Student: The target is a DUF190 domain-containing protein from an unclassified Acinetobacter: MQGYQITFYSQLSVTQEGIPIHRWLLDVAKKMNLRGATVVNGREGLDHRGKFHSAGFFEMVDQPVLIQFILTAQESEQLFAYLKEIELELFYVKLDVEFGVIGSGE

The starting design is an 80-residue minibinder: SPRPTIAELKEGFALVVREIYSEALAQARARGRPLPPREEIAEGLIDLYFKQNGVDEEHEPEFLAVFQRVVGEVEAEAAQ

Predicted complex (target, then binder):
């Protein structure tokens, strides 16, 4: 299948609607029946503003968190339309990908 | 969407504290480095959460109570 890998970049302490943003994004994925989402905790990172984030030091509030989706074009369009409607501000990277499940024909 | 209630915000804060404190404790043990004093951690997390979620400072005692409860749970789990 053709689609997108979409990665959202945030920090462990960032919240949306009062809960951790990575948990909130997974809830959105469930409600939209999106095919895949994974949360990855980073150890270190330099964010898009050049700020260094590190899990290897005691920086509890700045620990990097990545929320990664594998979506079709239609699923990506639905997700971004919703996120823009609620005016979410979040840095992302969107890559063209081919994806599937071995043995399923997708 | 309606704003979260104070009760909902306390639940969200508990999730934030659990995730951050669990990670910090695991890293402290793995690297042999002490955590900062609990009071310092609590102040930092409460200040950040209140700023992000528009919580009035009058609620600080309630959120401090949530912090102490969750940290106690995390440490008890880690001691097993």
């Amino acid at each position: 299948m053709q689609g997108y890998q979409i990665t959202f970049y945030s920090q462990l302490s960032v919240t949306q609607e009062g809960i951790p943003i990575h948990r909130w994004l997974l809830d959105v994925a469930k409600k939209m029946n999106l095919r895949g989402a994974t949360v990855v905790n980073g150890r270190e990172g330099l964010d898009h503003r050049g700020k260094f984030h590190s899990a290897g030091f005691f920086e509890m509030v700045d620990q990097p968190v990545l929320i990664q989706f594998i979506l079709t074009a239609q699923e990506s369009e639905q997700l971004f339309a919703y996120l823009k409607e609620i005016e979410l501000e979040l840095f992302y990277v969107k890559l063209d990908v081919e994806f599937g499940v071995i043995g399923s024909g997708e | 969407s309606p704003r979260p209630t104070i009760a909902e915000l306390k639940e969200g804060f508990a999730l934030v504290v659990r995730e951050i404190y669990s990670e910090a404790l695991a890293q402290a043990r793995a690297r042999g480095r002490p955590l900062p004093p609990r009071e310092e951690i609590a102040e930092g997390l409460i200040d950040l959460y209140f700023k992000q979620n528009g919580v009035d400072e009058e609620h600080e005692p309630e959120f401090l109570a949530v912090f102490q409860r969750v940290v106690g749970e995390v440490e008890a789990e880690a001691a097993q």

How does it sit on the target?

Tutor: All structures and binding effects here are computed, not measured, and may be mistaken. On binder helix 1, L15 lies against target I19, P20 and R23, while I20 meets target L12, S13 and M60. From helix 2, Y49, Q52 and N53 hydrogen-bond to the target loop spanning S13 to G18. Each step mutates the incumbent, the best design so far.

Student: What does E19D do?

Tutor: The predicted effect is positive, and it is carried forward. On helix 1, E19 hydrogen-bonds to target H22. Aspartate keeps that bond and adds a salt bridge to target R23, probably because the shorter side chain places its charge better. Binder I20 also gains contact with target V61.

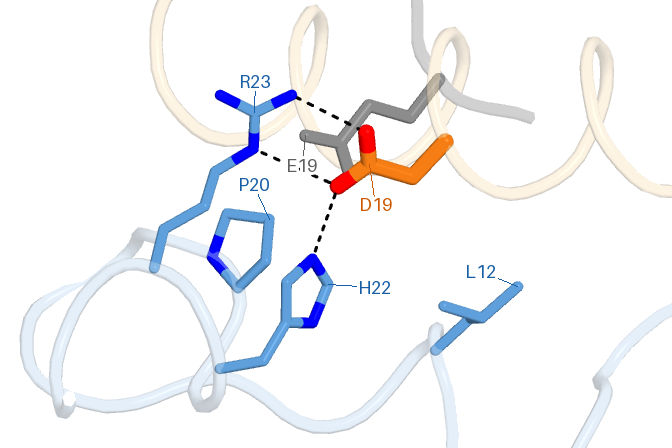
E19D, with the old side chain gray, the new one orange, and target L12, P20, H22 and R23 blue. Dashes in these pictures mark polar contacts in a single prediction; the text counts only contacts that most of the models share.

Student: And I20Y, next door?

Tutor: Its predicted effect is negative, so the incumbent stays. Isoleucine touches target L12, S13 and V61, whereas tyrosine trades L12 and S13 for M60. The ring may be too bulky to settle against the target loop.

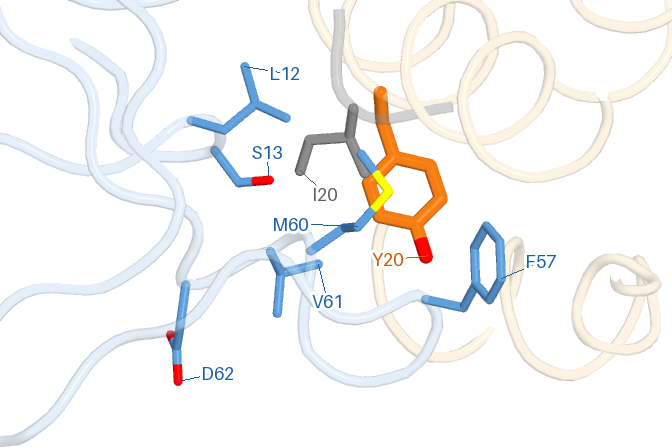
I20Y with target L12, S13, M60 and V61.

Student: What about L15T/G44V/Y49L?

Tutor: The prediction is strongly negative, and the binder can no longer be placed reliably. In the incumbent, L15 covers target I19, P20 and R23, while Y49 rests on target T15 and G18 and bonds to the G18 backbone. G44, on helix 2, has no stable contact. Disturbing both helices could explain the loss, but no single mutation can be blamed.

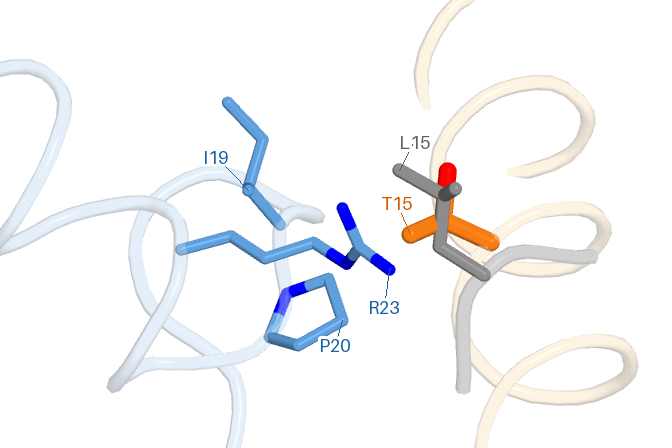
L15T with target I19, P20 and R23.

Student: How does L15V fare alone?

Tutor: It has a large negative predicted effect. Valine still touches target P20 and R23 but loses I19, and the binder shifts. The shorter side chain seems to lack the reach this patch needs.

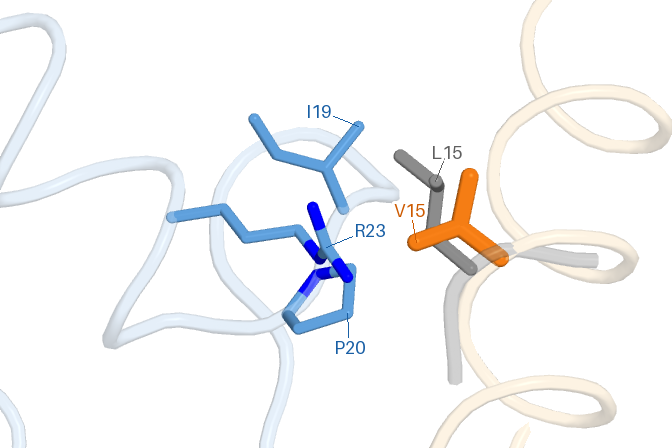
L15V beside target I19, P20 and R23.

Student: What happens with V16E/E23L/Q52L?

Tutor: The predicted effect is sharply negative, with no dependable binding arrangement. Beforehand, V16 and E23 on helix 1 touch target P20 and Q63 respectively, and binder Q52 hydrogen-bonds to the backbone of target S13 and T15 and to the T15 side chain. Leucine's side chain cannot make those bonds, and glutamate may suit a proline surface poorly, though these effects are not separated.

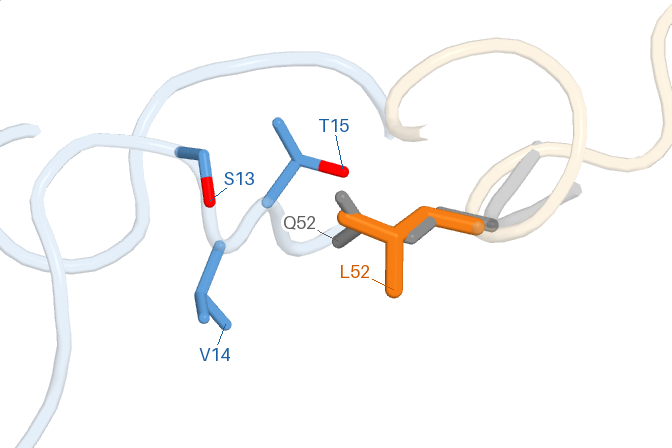
Q52L overlaid on the earlier design's pose, with target S13, V14 and T15.

Student: And I20F/L48I/Y49E?

Tutor: Strongly negative in the prediction, leaving the binder's position uncertain. Binder I20, which lies on target L12, S13 and V61, again becomes a ring, while Y49 gives up the ring that covers target T15 and G18. Either could hurt. L48, on helix 2, only grazes target S13, and its share is unknown.

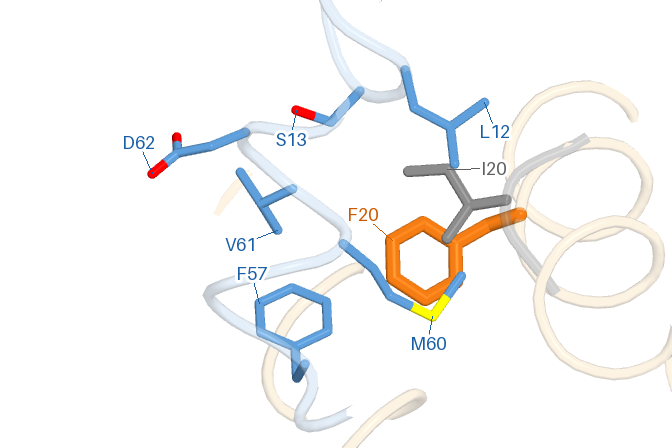
I20F with target L12, S13, M60 and V61.

Student: What does I20T/L48K/Q68E give?

Tutor: A positive predicted effect, making this the incumbent. Where leucine merely brushes target S13, K48 packs against it, hydrogen-bonds to it and forms a salt bridge with target D62. T20 keeps target L12 and S13 but loses V61. Binder V16 gains target S13, and binder P4 loosens from target E17. Position 68, on helix 3, has no lasting contact either way. Lysine's polar bonds are a plausible cause, but the mutations share the credit.

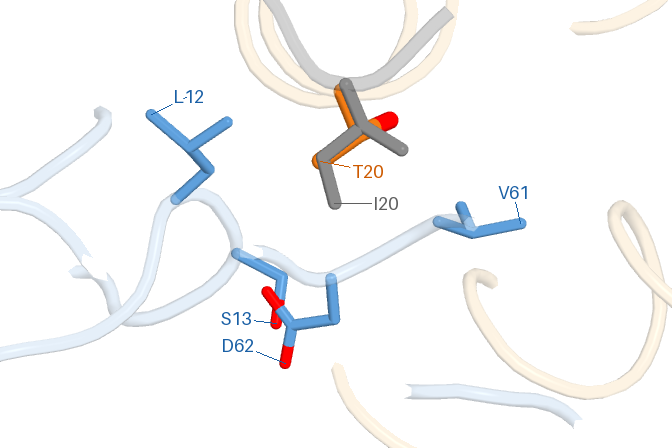
I20T with target L12, S13, V61 and D62.

Student: How about L9H/E23Y/R33L?

Tutor: The predicted effect is about neutral, so none is kept. Binder E23 touches target L12 and hydrogen-bonds to N41. Tyrosine spreads over target L12, N41, G42 and Q63 and bonds to the G42 backbone instead. Position 9, on helix 1, still skims target G18, and loop position 33 remains unengaged. Contacts lost elsewhere, with target F57 and V61, may offset any gain.

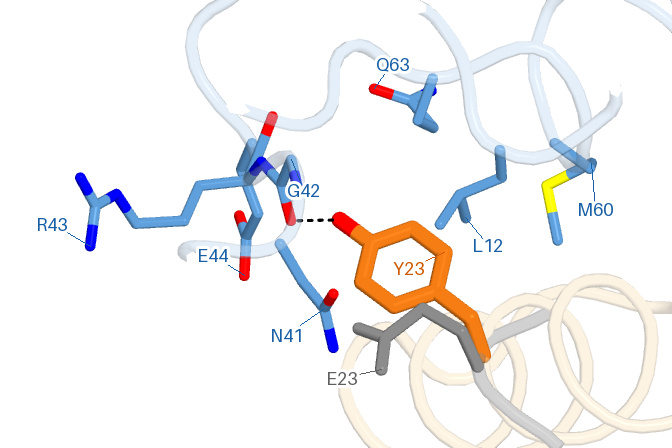
E23Y with target L12, N41, G42 and Q63.

Student: And E39D?

Tutor: Essentially no change is predicted, and the incumbent stands. Neither acid at this helix 2 position holds a target contact, so its length probably matters little.

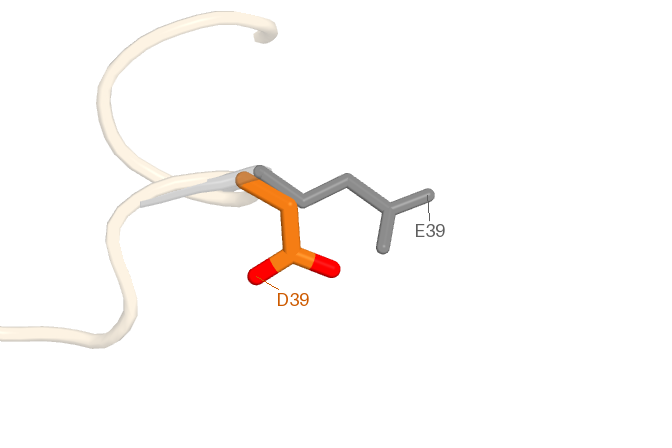
E39D, with no target residue near enough to draw.

Student: What does L15Y do?

Tutor: Its predicted effect is strongly negative. Tyrosine touches target P20 and R23, as leucine does in the incumbent. Elsewhere, binder V16 loses target S13, and binder A24 and P36 lose target V61, although binder T20 and Q27 pick up target V61 and M60 respectively. The larger ring may disturb how helix 1 sits.

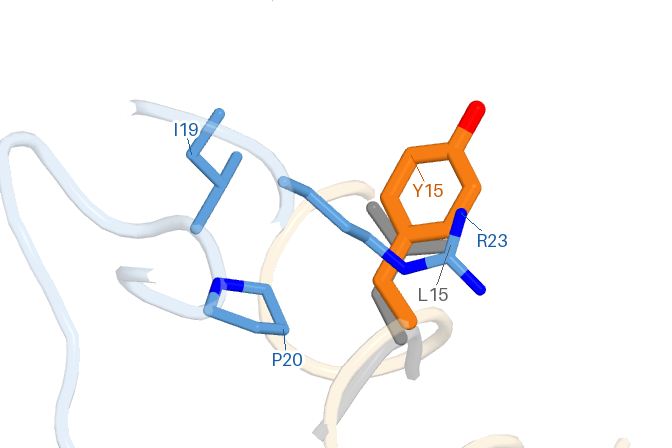
L15Y beside target I19, P20 and R23.

Student: And L15I?

Tutor: That also has a large negative predicted effect. Isoleucine meets the same target residues, P20 and R23, so the contacts do not explain it. Branching next to the backbone, as in valine, may fit this helical site poorly.

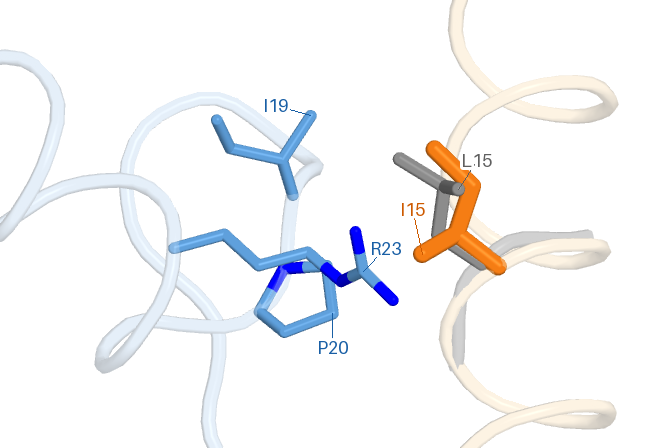
L15I with target I19, P20 and R23.

Student: What about P4S/D19F/Q27E?

Tutor: The prediction is heavily negative. F19 lies against target P20, H22 and R23, but gives up aspartate's hydrogen bond and salt bridge. Loop position 4 still only grazes target E17, and position 27, on helix 1, goes from skimming target Q63 to touching A55. The binder shifts, with L15 losing target R23, and A24 and P36 losing target V61. The missing polar bonds are a likely cause, though not an isolated one.

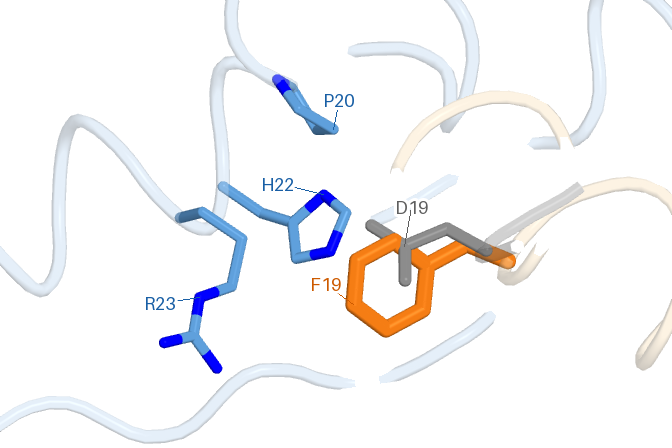
D19F with target P20, H22 and R23.

Student: How does A24V/L45Q/K48D fare?

Tutor: The predicted effect is negative, so it is set aside. Position 24 on helix 1 loses target V61, and position 45 on helix 2 loses target F58. D48 hardly reaches target S13, lacks both of lysine's bonds and may be repelled by target D62. The binder moves, regaining target E17 but shedding further contacts with S13 and V61. Any of the three mutations could contribute.

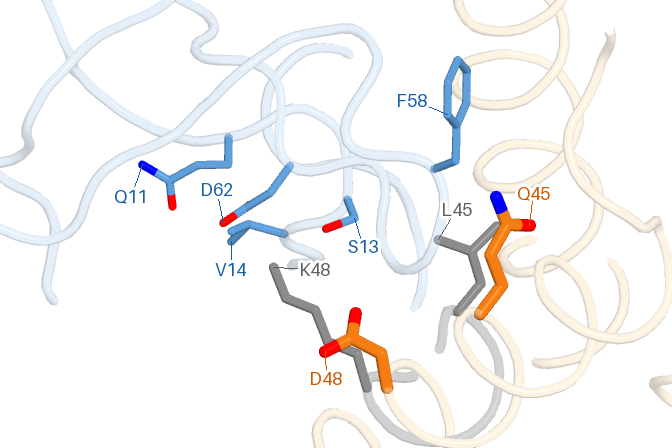
K48D and L45Q with target S13, F58 and D62.

Student: And A7E?

Tutor: Its predicted effect is roughly neutral, and it is not adopted. Neither side chain at this helix 1 position engages the target steadily. Binder E40 loses target F57, apparently at little cost.

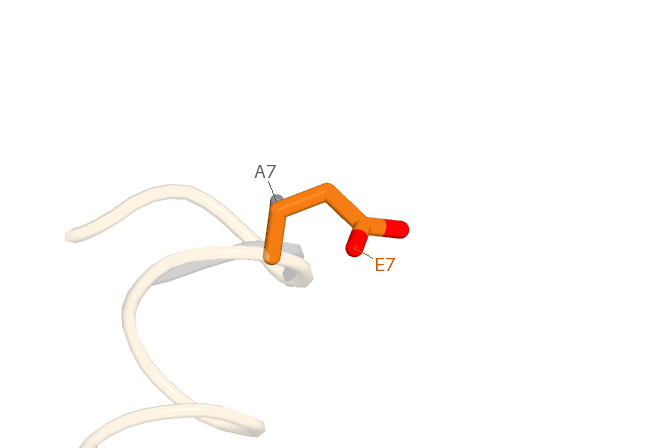
A7E, with no target residue close enough to show.

Student: What does P4L/Q27L/R33L do?

Tutor: The predicted effect is positive, and all three are kept. L4 rests on target E17, which proline hardly reaches. L27 swaps a glancing contact with target Q63 for packing against R43 and M60, and L33 also reaches target M60, where arginine has no steady partner. Binder E23 adds a backbone hydrogen bond to target Q63, while binder E40 and L45 lose target F57 and F58. Since R33L makes no stable contact in the earlier neutral step, L27 and L33 may work together around the hydrophobic methionine, but no variant isolates that pair.

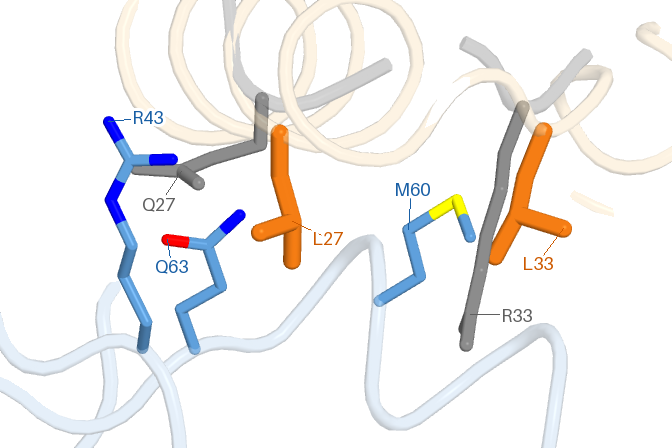
Q27L and R33L with target R43, M60 and Q63.

Student: And L15E?

Tutor: The predicted effect is strongly negative, and no trustworthy placement emerges. Leucine covers target I19, P20 and R23. Despite the nearby arginine, a charged group is probably a poor match for this largely nonpolar contact.

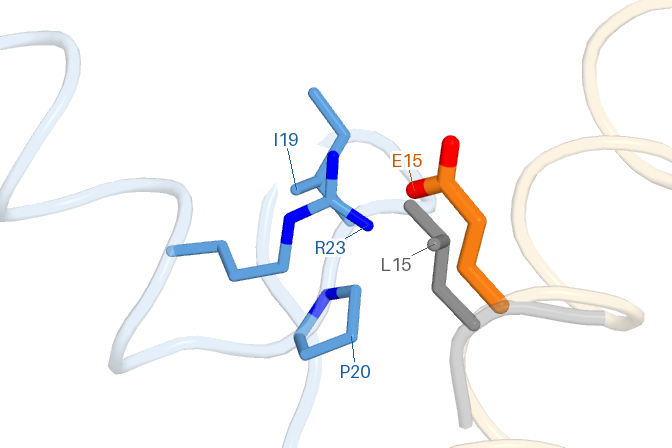
L15E beside target I19, P20 and R23.

Student: Which design is best overall?

Tutor: The incumbent carrying P4L/E19D/I20T/Q27L/R33L/L48K/Q68E. Against the start, the predicted effect is strongly positive, and the interface is modelled with confidence. Its sequence is: SPRLTIAELKEGFALVVRDTYSEALALARARGLPLPPREEIAEGLIDKYFKQNGVDEEHEPEFLAVFERVVGEVEAEAAQ

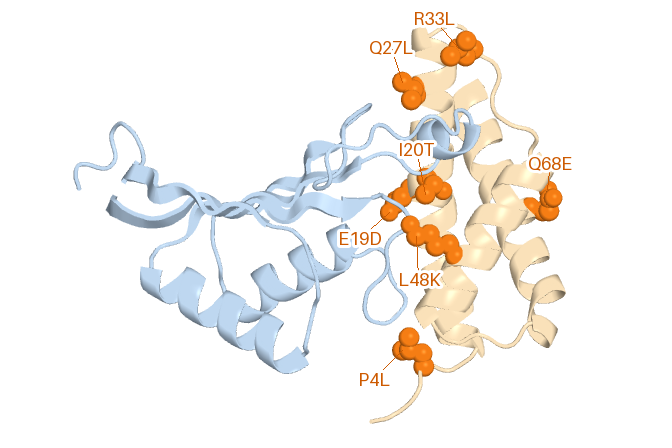
The final complex, with the target pale blue, the binder pale orange and side chains that differ from the start as orange spheres.

Student: So what does this target want from a binder?

Tutor: On helix 1, the predictions favor leucine at 15 against target I19, P20 and R23, and aspartate at 19 bonding to target H22 and R23. From combined mutations, they favor a compact residue such as threonine at 20, lysine at 48 for target S13 and D62, leucines at 27 and 33 around target M60, and leucine at 4 on target E17. Binder Y49, Q52 and N53 supply hydrogen bonds to the loop around target T15, though none is tested alone.

They disfavor replacing binder L15, even with isoleucine or valine, and putting an aromatic ring at 20. Less directly, they warn against phenylalanine at 19, an acid at 48, and giving up the tyrosine at 49 or the glutamine at 52.